The target was the plasmid partitioning protein ParA from the Pseudomonas syringae group, or possibly one domain of it. Its site was a stretch of strands and adjoining loops, where hydrophobic side chains lay among acidic ones.

Target sequence: MSLHLCRIVDGELWIKSQRVCMPYPVDTFLLSGGKVLIRLEPSAGKVFNRNIFAILMTGEVLWQIDESPHGTQADKPFISLCCDDNDQIVVGCWNGVTYAVDAENGEIRVIQFDK

Starting minibinder, 92 residues: SLTEKEIKELLEEYERTQEEAARYIEIAQALGDKESLRNLEYAAGYARAAYKFFLVPAPDEKEREHRFETLLRHVRKVKEQIEKYKEKLRAQ

This is the structural model for those sequences.
């Protein structure tokens, strides 16, 4: 899917002419395997840890990321979303752990502790 | 204890730093430098989270000072990643 078909306008994701509604503003997106992965930016003081979604080109949600099982903090959202040099989807969590994300189902596995 | 001046100065530095980081993130993305992009986004993301926690009313001054110091530390890390990337670009 071409990057020019997706854009963020005032915290809202648009796929072609369709607005995709999310509970919080969309901060960033990336394209992976024909899907749009997005990271939401929850409001200050709101706990919303599963803040990454994969969106199909139809605008439908394919998956929502797994919550981190590490640390004792209640408020531990994902704070970054990118690809590495091996096209692996990588997310950083407020708890200091870095995960690889399975593009097909949103499951996470640790790739680095104690960031 | 924290003064209003100290808070204002940190928040202004945070804003300037995040704006500069955003510009270098765009450059790293355009050049396909995934390692630099990841490092910049990580640092900026942690600083943004620290900023949001600082905005939440603290239960006491000790906690507010802790959140201030945490935000300051993450702003410095963003600046370090910006400088590291600028050096990389100059060397190319």
């Amino acid at each position: 899917m071409s990057l020019h078909l997706c854009r963020i306008v005032d915290g809202e994701l648009w796929i072609k002419s369709q607005r995709v509604c999310m509970p919080y503003p969309v901060d960033t997106f990336l394209l992976s395997g024909g899907k749009v992965l997005i990271r939401l930016e929850p409001s200050a003081g709101k706990v919303f840890n599963r803040n990454i979604f994969a969106i199909l080109m139809t605008g439908e949600v394919l998956w929502q990321i797994d919550e981190s099982p590490h640390g004792t903090q209640a408020d531990k959202p994902f704070i970054s979303l990118c690809c590495d040099d091996n096209d692996q989807i990588v997310v950083g969590c407020w708890n200091g752990v870095t995960y690889a994300v399975d593009a097909e189902n949103g499951e996470i596995r640790v790739i680095q502790f104690d960031k | 204890s924290l003064t209003e001046k100290e808070i204002k100065e940190l928040l202004e530095e945070y804003e300037r730093t995040q704006e500069e980081a955003a510009r270098y993130i765009e450059i790293a993305q355009a050049l396909g430098d995934k390692e630099s992009l990841r490092n910049l986004e990580y640092a900026a993301g942690y600083a943004r989270a620290a900023y949001k926690f600082f905005l939440v009313p603290a239960p006491d001054e000790k906690e507010r000072e802790h959140r201030f110091e945490t935000l300051l530390r993450h702003v410095r890390k963003v600046k370090e990643q910006i400088e590291k990337y600028k050096e990389k670009l100059r060397a190319q």

The binder met this site mainly through its second helix. Each trial mutated the best design so far, called the working design. All structures and effects on binding were computed, not measured.

## Trial 1: A49→Q

Binder A49, in helix 2, rested against target W94. Carrying A49→Q, the binder was predicted to attach far more firmly. Glutamine kept the W94 contact and also reached target P77 and I79, so the longer side chain probably filled space that alanine had left empty. This variant became the working design.

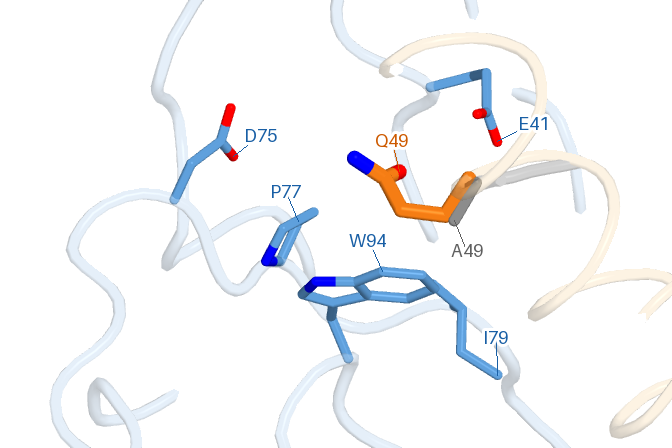
A49→Q with target E41, D75, P77, I79 and W94, showing the old side chain in gray, the new one in orange and target residues in blue. In every panel, a dashed line is a polar contact in that particular model; a bond that most other predictions lack is treated as absent in the text.

## Trial 2: E35→R and F53→N

In helix 2, binder E35 had no steady partner on the target, while F53 lay against target D75 and W94. Versus the working design, the double variant was predicted to be the stronger binder, and both mutations were kept.

R35 also lacked a steady partner, and N53 only grazed D75 and W94. Elsewhere, binder R38 reached target V90 and binder Y46 gained a hydrogen bond to the target's G96 backbone, while binder Y42 lost target S80 and T98. Extra positive charge may have suited the acidic site, but neither mutation could be credited alone.

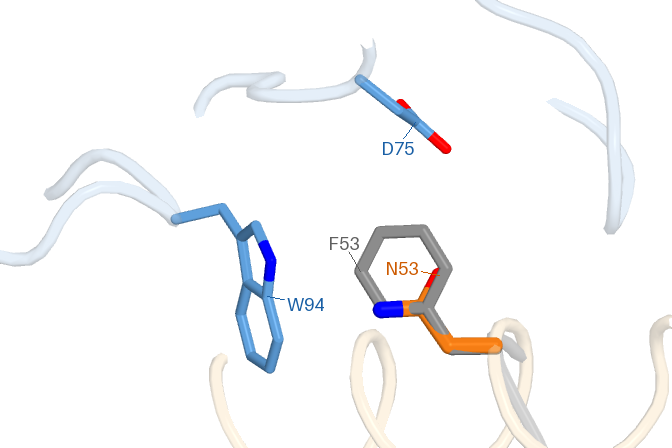
F53→N with target D75 and W94.

## Trial 3: Q49→Y

Binder Q49 sat against target P77, I79 and W94. The Q49→Y variant was modelled as a far weaker binder than the working design and was dropped. Tyrosine retained those neighbours and added packing and a hydrogen bond with target D75, so the contacts did not explain the loss. The rigid ring may have been too bulky to settle comfortably.

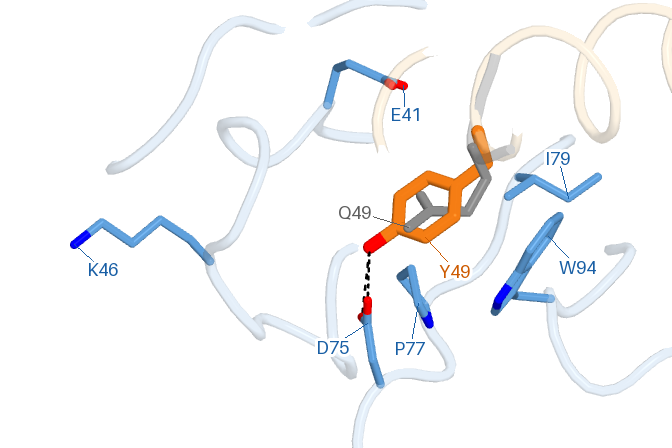
Q49→Y with target E41, K46, D75, P77, I79 and W94.

## Trial 4: K52→V

Binder K52, late in helix 2, engaged a target loop through a salt bridge to E41, a hydrogen bond to the P42 backbone and packing against A44. The predicted consequence of K52→V for complex formation was a loss, so lysine stayed. Valine kept only the A44 contact, suggesting that lysine's reach and charged tip mattered.

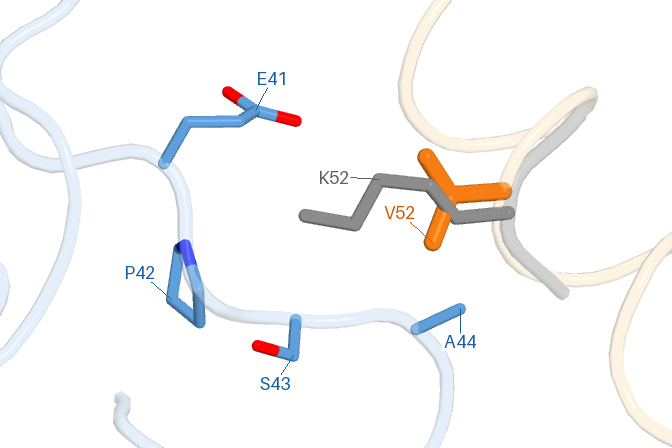
K52→V with target E41, P42, S43 and A44.

## Trial 5: R38→T and K52→S

Binder R38, early in helix 2, leaned on target C82 and V90, while K52 held target E41, P42 and A44. In silico, the double variant's affinity declined sharply, and it was set aside. It could not be placed reliably on the target, leaving its contacts unknown. Serine probably sacrificed lysine's polar bonds, as valine had, but threonine's share of the loss was unclear.

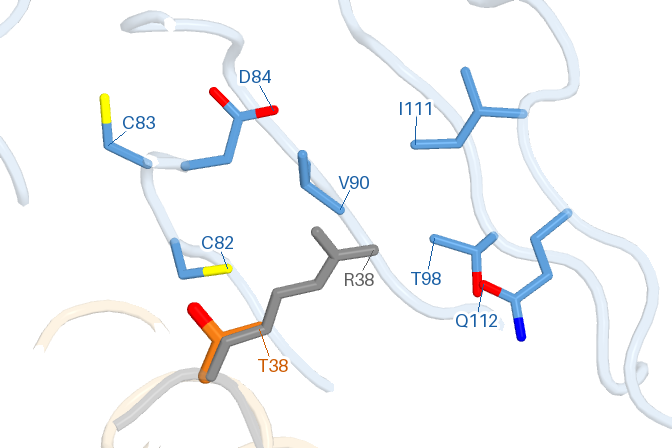
R38→T, laid onto the earlier design's pose, with target C82, C83, D84, V90, T98, I111 and Q112.

## Trial 6: R38→E

This mutation reversed the charge of binder R38, beside target C82 and V90. With glutamate there, the binder was expected to hold on far less firmly, and arginine stayed. No dependable bound arrangement emerged. Repulsion from the acidic stretch around target D84 was a plausible cause.

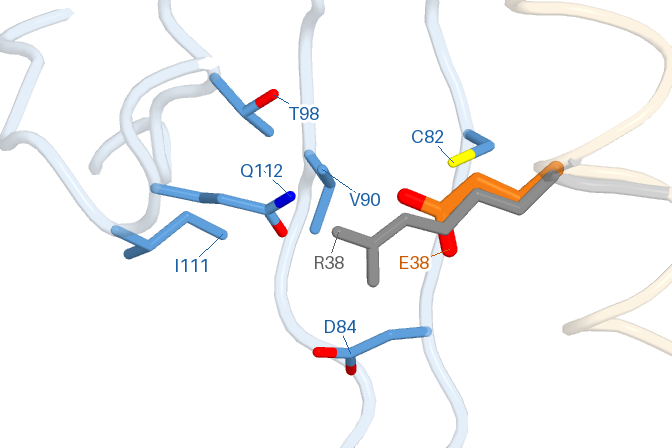
R38→E, laid onto the earlier design's pose, with target C82, D84, V90, T98, I111 and Q112.

## Trial 7: Q49→E

Binder Q49, touching target P77, I79 and W94, was exchanged for an acid of nearly the same shape. Against the working design, the variant was predicted to be the weaker binder and was not kept. The packing survived, but the new negative charge sat near target E41 and D75, which probably carried a cost. Binder Y46 also lost its hydrogen bond to target G96.

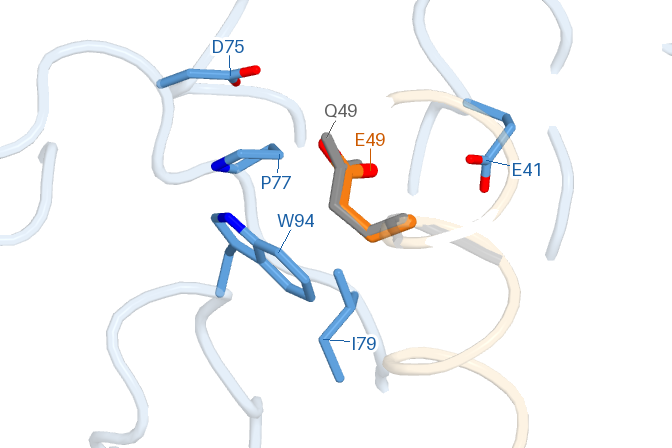
Q49→E with target E41, D75, P77, I79 and W94.

## Trial 8: Q49→F

Phenylalanine next replaced binder Q49 beside target P77, I79 and W94. This variant was computed to be a much weaker binder than the working design, so glutamine remained. The ring touched the same residues plus target D75. Since tyrosine had fared similarly, the likely problem was the aromatic ring itself, with or without a hydroxyl.

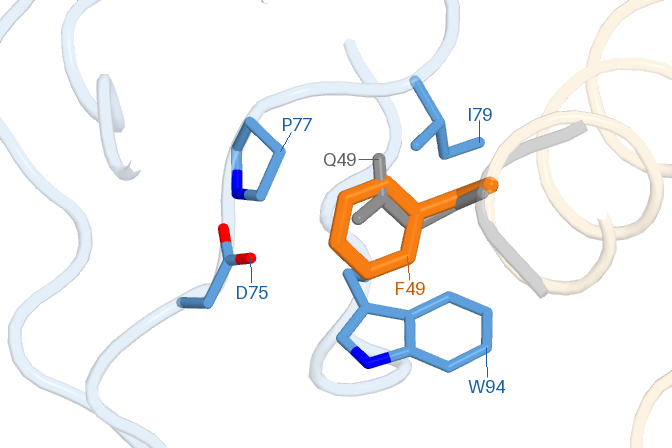
Q49→F with target D75, P77, I79 and W94.

## Trial 9: G45→L and R48→L

Midway along helix 2, binder G45 just brushed target I79. Binder R48 formed salt bridges with target D27 and E41, though it also lay near the positive target R39. With both changed to leucine, computed affinity fell steeply, and the pair was discarded.

The variant had no well-defined position on the target. Glycine lets a helix approach a surface closely, so leucine at 45 may have obstructed that approach, although its effect was not separated from the loss of arginine.

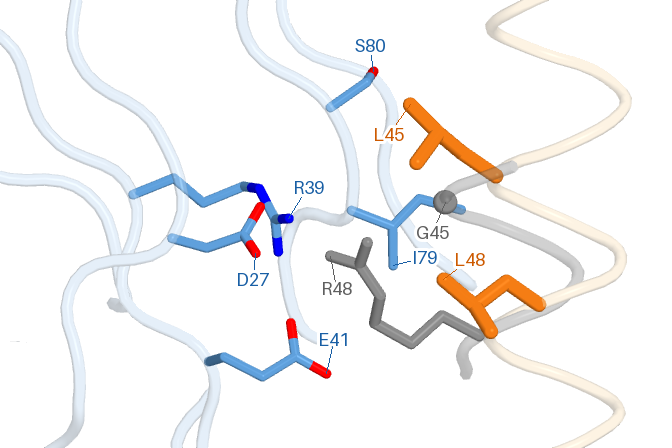
R48→L and G45→L with target D27, R39, E41, I79 and S80.

## Trial 10: E41→L and Y42→F

The binder's own E41, in helix 2, skimmed the target strand from I79 to C82, and its neighbour Y42 touched target G92. Carrying both mutations, the binder was predicted to attach more firmly, and it became the working design.

L41 still only skimmed the strand, whereas F42 lay against target S80, V90, V91, G92 and T98. Binder R48 gained a hydrogen bond to the target's I79 backbone, while binder R38 lost target V90 and binder Y46 lost its hydrogen bond to target G96. Either broader ring packing or the removal of an acid facing an acidic target could have helped.

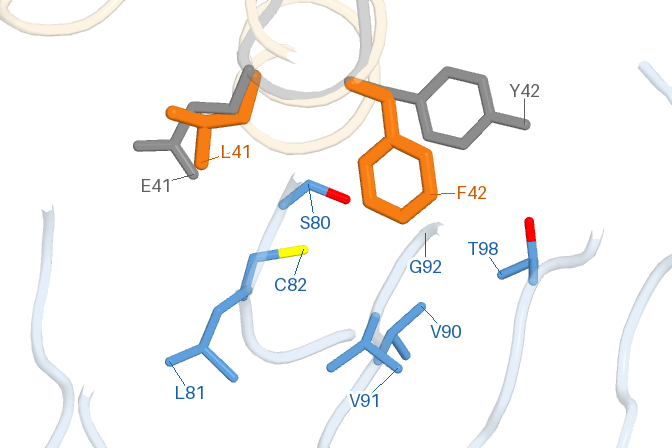
Y42→F and E41→L with target S80, L81, C82, V90, V91, G92 and T98.

## Trial 11: F42→S

Binder F42 covered target S80, V90, V91, G92 and T98. The F42→S variant was about the same as the working design in predicted binding, and phenylalanine stayed.

Serine made only glancing contact with target I79 and S80, but binder R38 regained target V90 and hydrogen-bonded to target Q112, perhaps compensating. The ring thus appeared dispensable, a caution against crediting it with the previous gain.

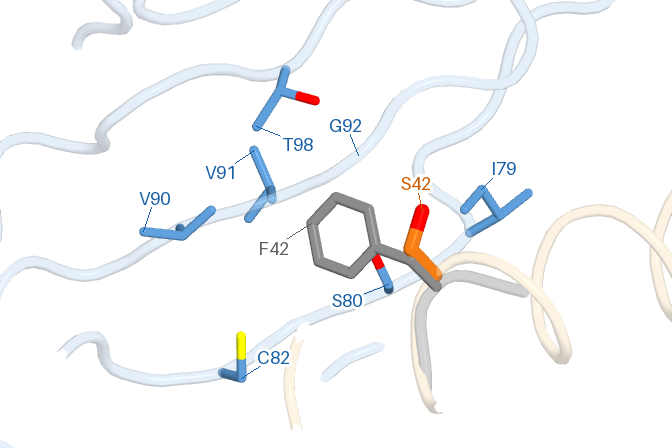
F42→S with target I79, S80, C82, V90, V91, G92 and T98.

## Trial 12: R38→M

In the working design, binder R38 rested on target C82. R38→M made no appreciable difference to predicted complex formation and was not adopted. Methionine kept the C82 contact. A long neutral chain apparently sufficed, suggesting that the earlier glutamate had suffered more from adding a negative charge than from removing a positive one.

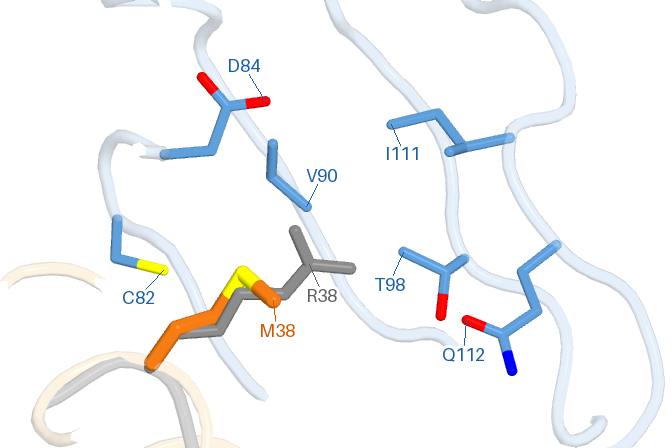
R38→M with target C82, D84, V90, T98, I111 and Q112.

## Trial 13: R48→G

Binder R48 paired with target D27 and E41 and hydrogen-bonded to the I79 backbone. In silico, the R48→G variant's affinity was on par with the working design, which was retained. Glycine made no lasting contact. Arginine's bonds may have been offset by repulsion from target R39 and by the cost of stripping water from charged groups.

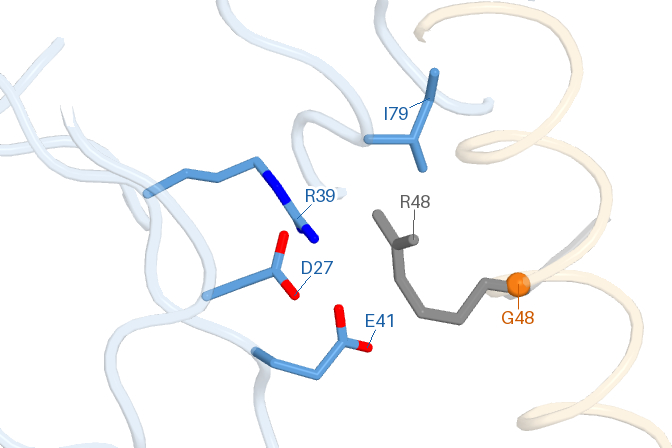
R48→G with target D27, R39, E41 and I79.

## Trial 14: R48→F and Q49→D

Binder R48 bridged target D27 and E41, while Q49 sat on target P77, I79 and W94. Versus the working design, the double variant was predicted to be by far the weaker binder and was rejected. Its placement was too uncertain to assign contacts. Because arginine had seemed expendable, a short acid near target E41 and D75 was one suspect, and the bulk of phenylalanine another.

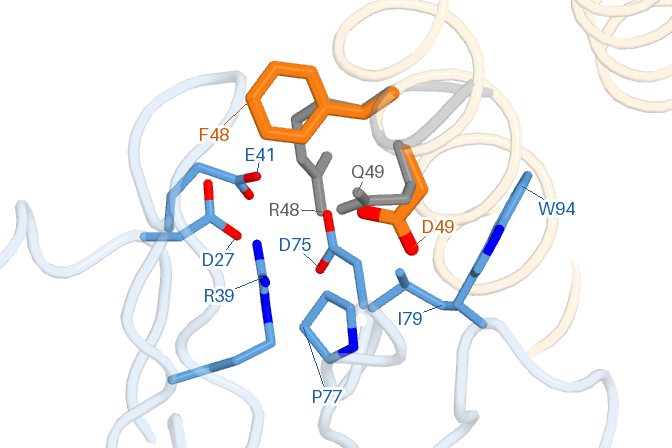
R48→F and Q49→D, laid onto the earlier design's pose, with target D27, R39, E41, D75, P77, I79 and W94.

## Trial 15: Q49→E and N53→T

Binder Q49 contacted target P77, I79 and W94, and N53 lightly touched target D75 and W94. The double variant was essentially no different in modelled binding, so the working design stood.

E49 again kept its packing close to target E41 and D75. T53 grazed only W94, and binder H74 lost its contact with that tryptophan. Threonine or the mutations kept from trial 10 may have masked glutamate's earlier penalty, but the contacts did not show how.

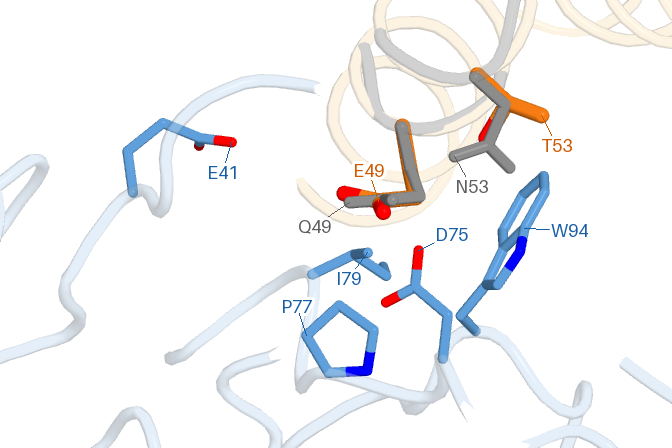
Q49→E and N53→T with target E41, D75, P77, I79 and W94.

## Trial 16: R38→K and G45→F

Binder R38 lay on target C82, and binder G45 scarcely met target I79. Carrying both mutations, the binder was expected to attach far less firmly, and neither was kept. No trustworthy bound structure resulted. Lysine preserved the charge at a position that had accepted methionine, so crowding at 45 was the likelier cause, though it was never tested alone.

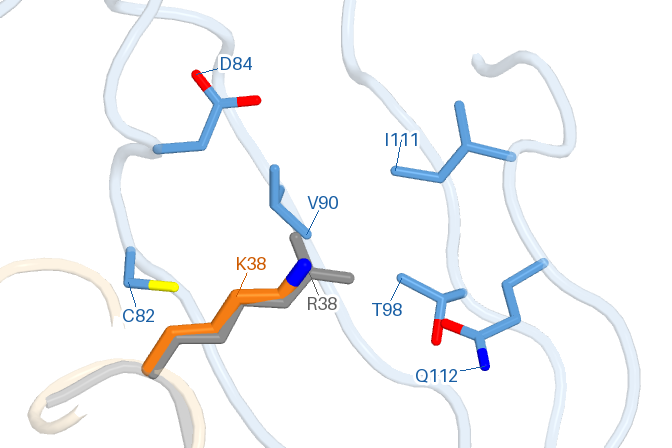
R38→K, laid onto the earlier design's pose, with target C82, D84, V90, T98, I111 and Q112.

## The best design and the target's preferences

The variant from trial 10 ranked highest, with far better predicted binding than the start. It carried E35→R, E41→L, Y42→F, A49→Q and F53→N.

Final sequence: SLTEKEIKELLEEYERTQEEAARYIEIAQALGDKRSLRNLLFAAGYARQAYKNFLVPAPDEKEREHRFETLLRHVRKVKEQIEKYKEKLRAQ

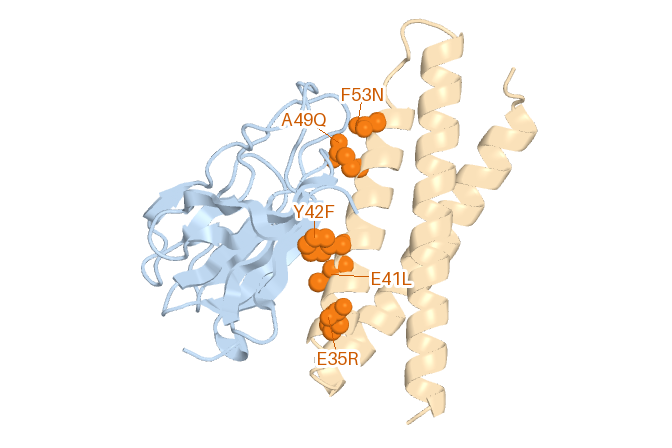
The whole final complex, with the target pale blue, the binder pale orange and side chains that differ from the start as orange spheres.

Helix 2 carried most of the interface. Binder Y46, Q49 and A50 gathered around target W94, joined by T70 and H74 from helix 3. Y46 also hydrogen-bonded to the target's C93 backbone, and binder K34 formed a salt bridge with target D87, though neither was tested by mutation.

On the binder, the predictions most clearly favored a medium-sized, neutral glutamine at 49, against target P77, I79 and W94, and a long, positive lysine at 52, reaching target E41. At 38 they accepted a long side chain, positive or neutral. They also favored leaving glycine at 45, on the evidence of double mutations only. Positions 42 and 48 tolerated small residues despite their extensive contacts.

The predictions disfavored aromatic rings at 49, an acid at 38, short side chains at 52 and probably bulk at 45. An acid at 49 was a risk whose cost depended on the rest of the design.